Side-chain substitutions in a minibinder against RusA

The starting design was a 75-residue minibinder modelled against a helical face of the crossover junction endodeoxyribonuclease RusA from Lactobacillaceae.

Target sequence: MKLVFEIEPVEQARPRATRMGRGIRLYDPKKVSVYKKQLAMMCKFQYKQAPLTGPLKVELNFFRHVQSSLSKKERALRLSGSHRPVVKPDTDNYIKSTLDGLNGLLWEDDNQIVDLVAHKYYSDNPRVEIEVTQLNELHN

Starting binder: DIVDEVDPEEFQLFMAYLYKALAVRAEKLGRPELAEEYRRSAARGRNKRSDLDRAAESYIRLREEEAEAEEEAEQ

A model of the two together, with the target as the first chain:
Amino acid sequence: MKLVFEIEPVEQARPRATRMGRGIRLYDPKKVSVYKKQLAMMCKFQYKQAPLTGPLKVELNFFRHVQSSLSKKERALRLSGSHRPVVKPDTDNYIKSTLDGLNGLLWEDDNQIVDLVAHKYYSDNPRVEIEVTQLNELHN
Amino acid sequence: DIVDEVDPEEFQLFMAYLYKALAVRAEKLGRPELAEEYRRSAARGRNKRSDLDRAAESYIRLREEEAEAEEEAEQ
Repeated sequence: MKLVFEIEPVEQARPRATRMGRGIRLYDPKKVSVYKKQLAMMCKFQYKQAPLTGPLKVELNFFRHVQSSLSKKERALRLSGSHRPVVKPDTDNYIKSTLDGLNGLLWEDDNQIVDLVAHKYYSDNPRVEIEVTQLNELHN
Repeated sequence: DIVDEVDPEEFQLFMAYLYKALAVRAEKLGRPELAEEYRRSAARGRNKRSDLDRAAESYIRLREEEAEAEEEAEQ
């Protein structure tokens, strides 16, 4: 199963803290909080079934925008995939925010993901592509 | 549910992204005038909940049209 979320990925950032009564509550910064909400809303439009259960294989493809100030040659190399992002945000921080944003929606919990592959690219259409395969052969 | 958890600024930001997604679908279907209309909608910033429902339904319908077009192209 493949889902496309036409929103530029946002990295997981260090949670912030606020005082709530006598306790401390951790919360996400605004940018990543908004990203997770946007993923959730787009997911609900495209996936109207119960969250997937059991072991999953997940492939994530992250597409970030191409800088507008590039030479014609460099721009073409980025769009073709020949030059991929070797800059921040780190791929693992894209993974963390994206998997968290889909918990309880696409899958019950991202701890179900036993196989994970992720790629980072440039595009004129910034987006996140997610391919999910249910693995029926895992037992305990 | 989730819409109730977003403030008005967050809601307008989501609507802008949804219209940009619609523009991408319209381009893929070969409808550049529709795509430009969606891009203008992305810039407006005065959307209501009913606009969200209509835009979401339009997104699903355009994705279905893409699937049909891809199926026909394989013949």

Every structure and binding outcome here was predicted by computer, and none was measured.

In the binder's N-terminal loop, Asp1 formed a salt bridge with target Lys44, Ile2 lay against target Ala40, Met41 and Lys44, and Val6 met target Lys37. Binder helix 1 ran from Glu10, paired with target Lys30 and Lys37, through Leu13, Phe14, Tyr17 and Leu18, to Ala21 and Arg25 beside target Glu6. From helix 3, Leu52 and Ala56 covered target Phe45, while Tyr59 reached target Met42 and Gln46.

Mutant 1. Asp7Pro/Tyr59Leu changed a loop residue with no lasting target contact and the tyrosine on target Met42 and Gln46. It underperformed the start by a wide margin in silico and could not be placed reliably. Leucine may have lacked the tyrosine's reach, or proline may have constrained the loop.

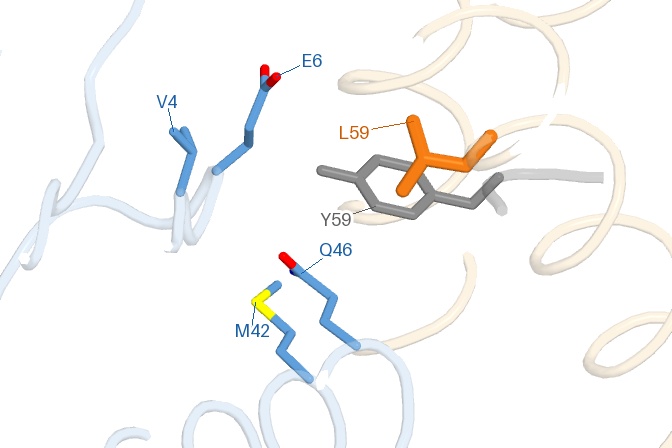
Tyr59Leu near target Met42 and Gln46, with the old side chain gray, the new one orange and target residues blue. Here and below, any dashes link polar atoms that lie close in one sampled model; the description keeps to bonds found in a majority of the models.

Mutant 2. Glu10Pro/Leu18Val altered helix 1, where Glu10 bridged to target Lys30 and Lys37 and Leu18 touched target Met42. In silico it greatly underperformed the start, leaving no trustworthy pose. Proline removes both a charge and a backbone hydrogen-bond donor, and valine suits helices less than leucine, so either could have contributed.

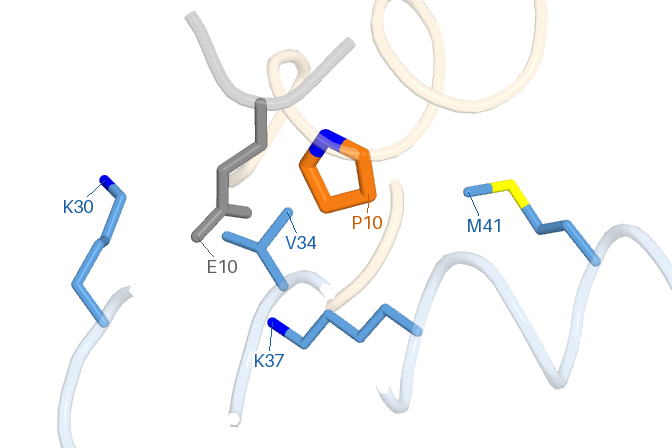
Glu10Pro beside target Lys30, Val34 and Lys37.

Mutant 3. Leu18Phe/Tyr59Phe replaced two residues resting on target Met42, with Tyr59 also touching target Gln46. The pair underperformed the start in silico. Its placement was uncertain, so crowding at position 18 and loss of the tyrosine hydroxyl remained only possible explanations.

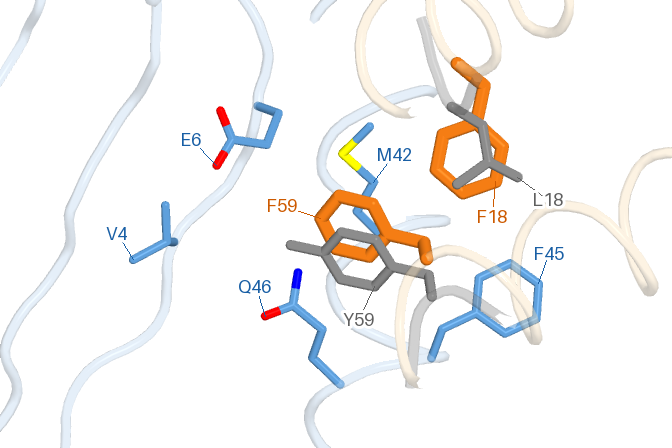
Leu18Phe and Tyr59Phe around target Met42, Phe45 and Gln46.

Mutant 4. Glu10Phe/Ile60Asp changed the partner of target Lys30 and Lys37 and a helix 3 residue that grazed target Phe45 and Lys48. This mutant underperformed the start in silico, and no dependable arrangement emerged. Removing an acid from beside lysines and adding one near an aromatic ring were both plausible costs.

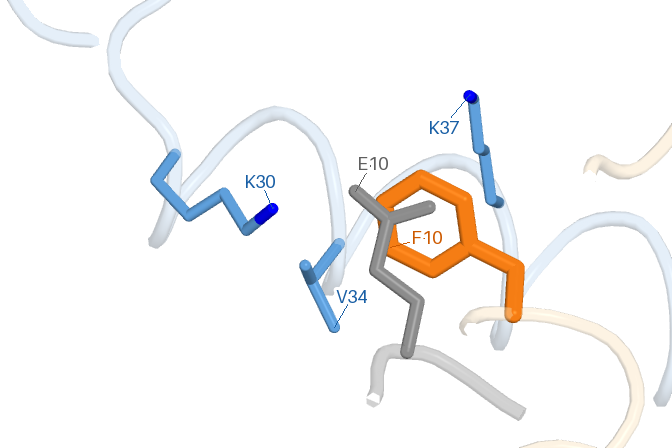
Glu10Phe with target Lys30, Val34 and Lys37.

Mutant 5. Val6Leu lengthened the loop residue lying against target Lys37. It outperformed the start in silico and became the best design so far. Leu6 kept that contact, perhaps fitting the lysine's hydrocarbon stem better. Binder Ile2 gained target Lys37, Glu9 formed a salt bridge with target Lys30, and Phe14 traded target Met42 and Phe45 for Val34. Binder Glu10 lost its bridge to target Lys37.

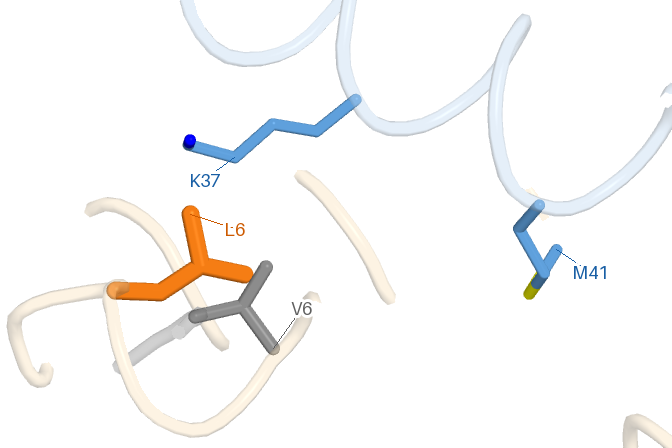
Val6Leu next to target Lys37 and Met41.

Mutant 6. Glu5Asp/Phe14Leu shortened a loop acid paired with target Lys37 and replaced the helix 1 ring spanning target Val34, Lys37, Gln38 and Met41. Against the Val6Leu design, it underperformed in silico. Asp5 only brushed target Lys37 and Leu14 retained just target Met41, suggesting that both lacked reach.

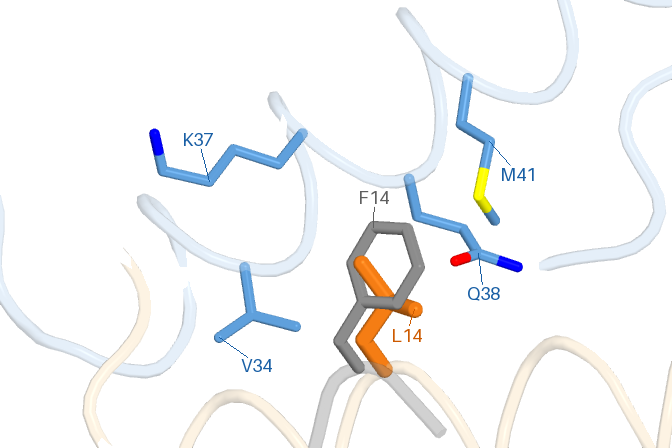
Phe14Leu among target Val34, Lys37, Gln38 and Met41.

Mutant 7. Tyr17Gln/Arg63Lys involved helices 1 and 3. Tyr17 had touched target Ile7, Val34 and Gln38, while Arg63 had bridged to target Glu6 and hydrogen-bonded to target Gln46. The mutant underperformed the best design so far in silico. Gln17 kept only target Ile7, and Lys63 kept both partners but lost the hydrogen bond. Either loss could have mattered.

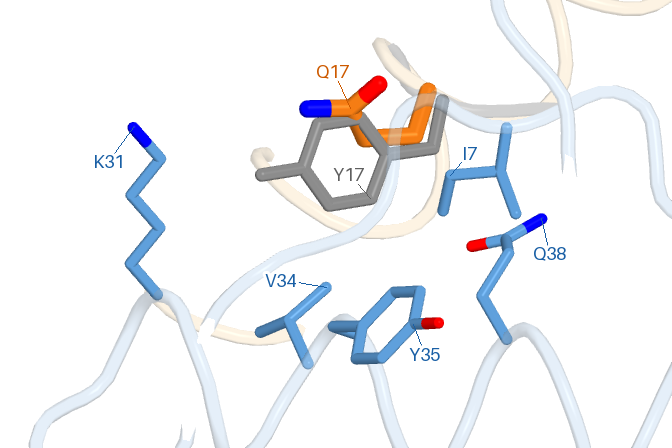
Tyr17Gln near target Ile7, Val34 and Gln38.

Mutant 8. Glu5Asp/Glu10Asp trimmed two acids, the first paired with target Lys37 and the second resting on target Lys30 and Val34. In silico, it heavily underperformed the best design so far. Both aspartates preserved those contacts, although binder Tyr59 lost target Met42. The contacts did not explain so large a drop.

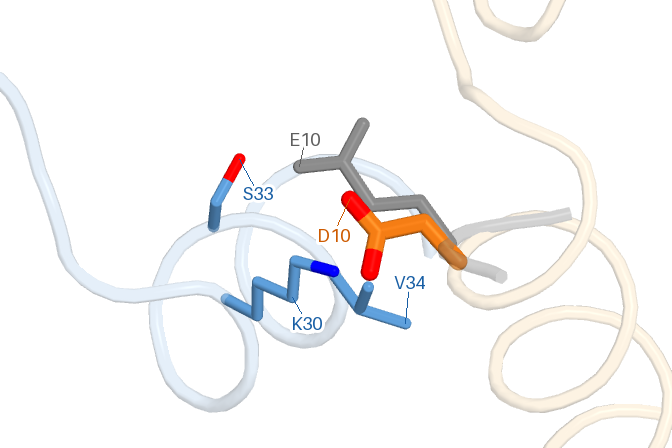
Glu10Asp beside target Lys30, Ser33 and Val34.

Mutant 9. Leu6Trp put a large ring at the loop position touching target Lys37. It underperformed the leucine version in silico. Trp6 reached target Lys37 and Met41, but the binder shifted. Although Glu10 gained salt bridges and Phe14 regained target Met42, Ile2 lost target Lys37, Ala40 and Lys44. Tryptophan was probably too bulky to leave the loop seated.

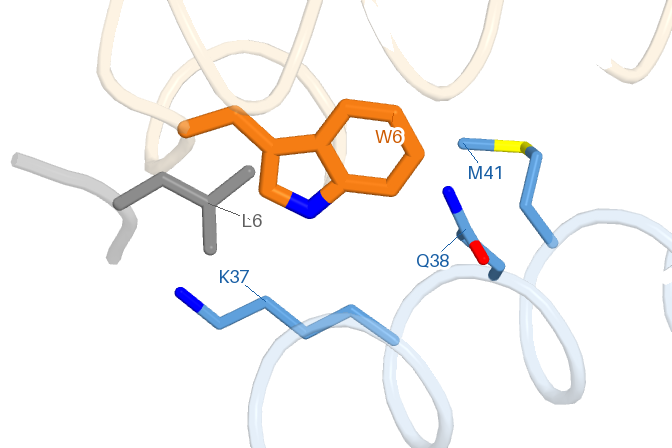
Leu6Trp with target Lys37, Gln38 and Met41.

Mutant 10. Ile2Leu/Phe14Leu changed the loop residue on target Lys37, Ala40, Met41 and Lys44, and the ring on target Val34, Lys37, Gln38 and Met41. It underperformed the best design so far sharply in silico. Leu2 held only target Ala40 and Met41, and Leu14 only target Gln38 and Met41. Binder Asp1 gained a bridge to target Lys44, but Tyr17 lost target Val34 and Arg63 lost target Gln46. Shape apparently mattered beyond hydrophobicity alone.

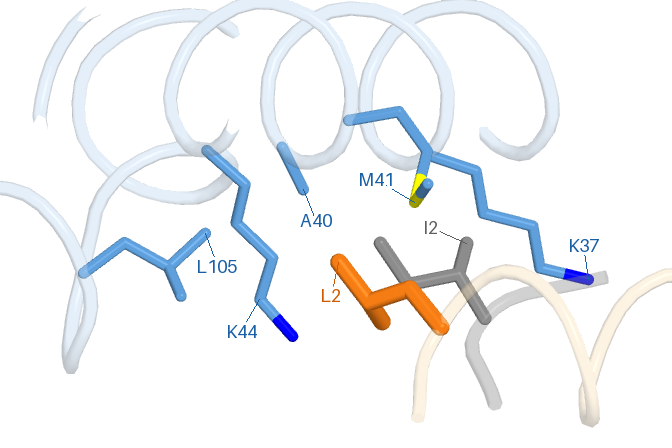
Ile2Leu near target Lys37, Ala40, Met41 and Lys44.

Mutant 11. Glu5Trp/Phe14Thr replaced the loop acid paired with target Lys37 and that same central ring. In silico the result greatly underperformed the best design so far. The binder moved, with Trp5 hardly meeting target Lys37 and Thr14 touching target Met41 and hydrogen-bonding to target Gln38. Binder Leu52 gained packing, but Leu13 and Tyr17 left target Val34. The new contacts probably could not offset the lost ring and salt bridge.

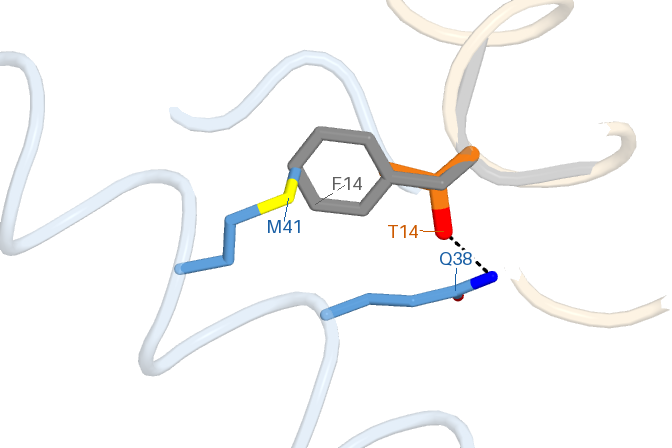
Phe14Thr at target Gln38 and Met41, with the old binder superimposed on the new pose.

Mutant 12. Glu10Asn/Ala21Ile altered helix 1 where Glu10 met target Lys30 and Val34 and Ala21 met target Glu6. By a large margin, it underperformed the best design so far in silico. No reliable pose resulted, leaving lost charge or added bulk as untested explanations.

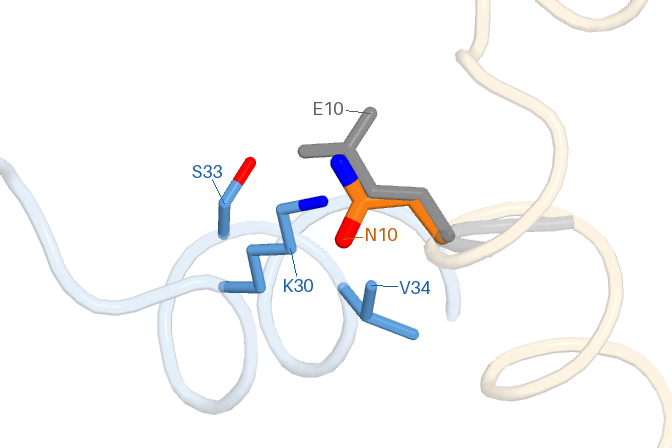
Glu10Asn near target Lys30, Ser33 and Val34, with the mutant overlaid on the earlier design's pose.

Mutant 13. Leu52Tyr/Arg63Leu changed helix 3, where Leu52 no longer made steady contact and Arg63 engaged target Glu6 and Gln46. It strongly outperformed the best design so far in silico, and both substitutions were kept. Tyr52 skimmed target Met41 and Phe45, while Leu63 settled against target Phe45 and Gln46. Binder Tyr59 gained a hydrogen bond to target Gln46, and Arg25 gained one to the backbone of target Val4. Nonpolar packing may have seated the helix better, though neither substitution was tested alone.

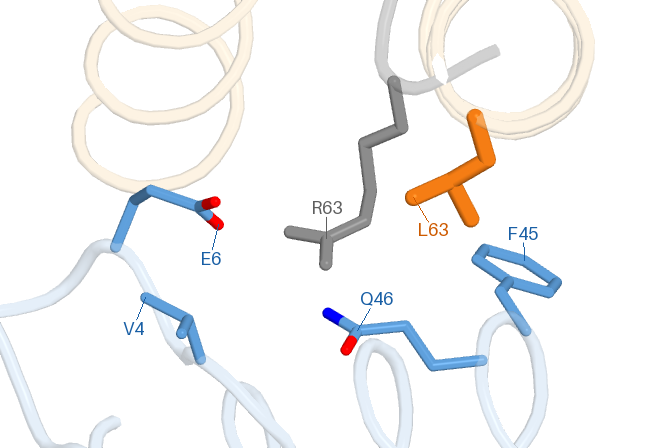
Arg63Leu with target Val4, Glu6, Phe45 and Gln46.

Mutant 14. Arg25Lys/Tyr59Asn replaced both of those hydrogen-bonding residues, which also touched target Glu6 (Arg25) and target Met42 and Phe45 (Tyr59). It severely underperformed mutant 13 in silico and had no dependable placement. Losing the tyrosine's ring and reach was a plausible cause, but the lysine could have contributed.

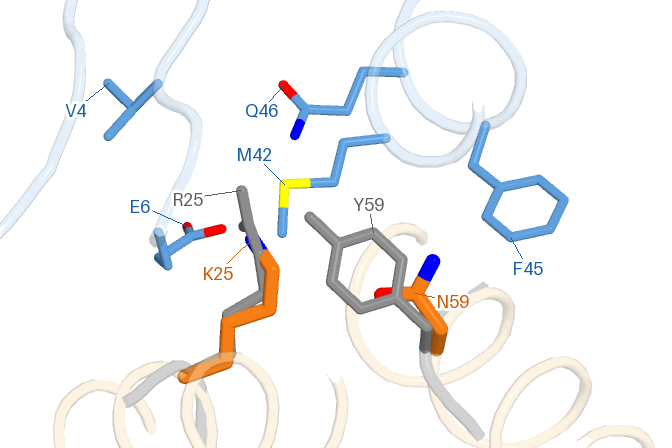
Arg25Lys and Tyr59Asn near target Val4, Glu6, Met42 and Gln46, overlaid on the earlier design's pose.

Mutant 15. Tyr17Leu/Arg25Ile made two helix 1 positions aliphatic. Tyr17 had contacted target Ile7, Val34 and Gln38, and Arg25 target Val4 and Glu6. The pair outperformed mutant 13 in silico and was carried forward. Leu17 rested on target Gln38 and Ile25 only grazed target Glu6. Binder Phe14 lost a backbone hydrogen bond to target Gln38, and Leu63 lost target Phe45. These sparser contacts did not explain the gain.

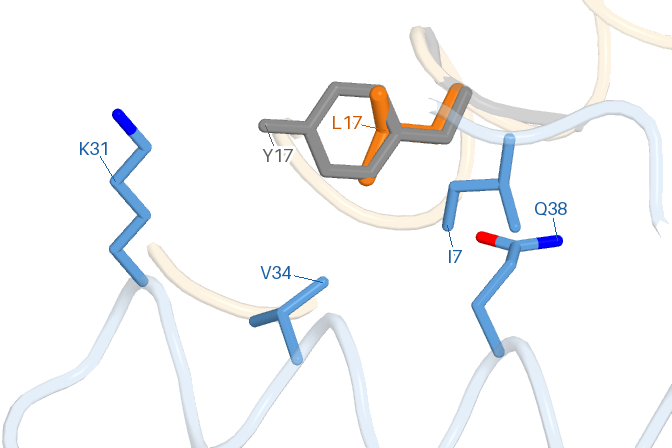
Tyr17Leu beside target Ile7, Val34 and Gln38.

Mutant 16. Ile25His changed the residue lightly touching target Glu6. In silico it roughly matched the best design so far, so isoleucine stayed. His25 made fuller contact with target Glu6, suggesting that closer packing there added little.

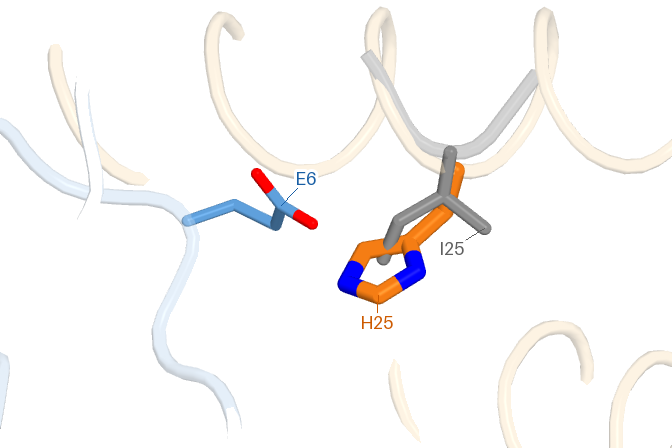
Ile25His next to target Glu6.

The best design overall was mutant 15, carrying Val6Leu/Tyr17Leu/Arg25Ile/Leu52Tyr/Arg63Leu. It far outperformed the start in silico, with a confidently predicted interface.

Final binder: DIVDELDPEEFQLFMALLYKALAVIAEKLGRPELAEEYRRSAARGRNKRSDYDRAAESYIRLLEEEAEAEEEAEQ

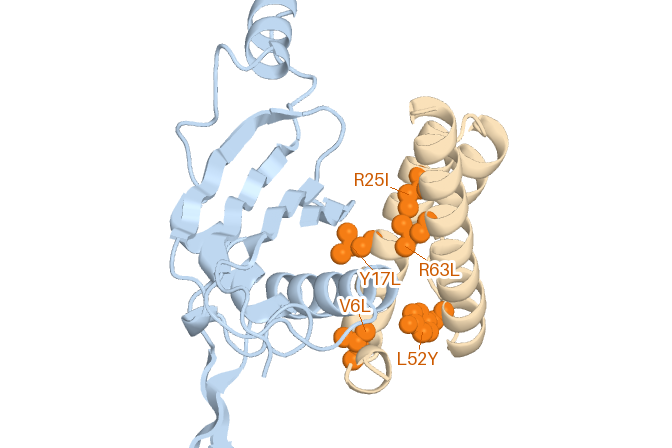
The final complex, with the target pale blue, the binder pale orange and side chains differing from the start as orange spheres.

For this target, the predictions favored well-fitted nonpolar side chains along the RusA helix from Val34 to Phe45. In the binder's loop, that meant Ile2 and a medium-sized residue at position 6, where leucine beat both valine and tryptophan. Binder Phe14 spanned target Val34 to Met41, flanked by Leu13, Leu17 and Leu18. Binder Tyr59 covered target Met41, Met42 and Phe45 and hydrogen-bonded to target Gln46, supported by Ala56, Ile60 and Leu63. At the edges, binder Glu5 paired with target Lys37, Asp7, Glu9 and Glu10 faced target Lys30, and Lys28 paired with target Glu6. Binder position 25 accepted isoleucine or histidine about equally.

The predictions disfavored mutants that shrank binder Phe14, replaced Tyr59, or shortened or neutralized Glu5 or Glu10. Those substitutions always came paired with another, so their individual costs remained uncertain, but the pattern favored keeping both rings and the full-length acids.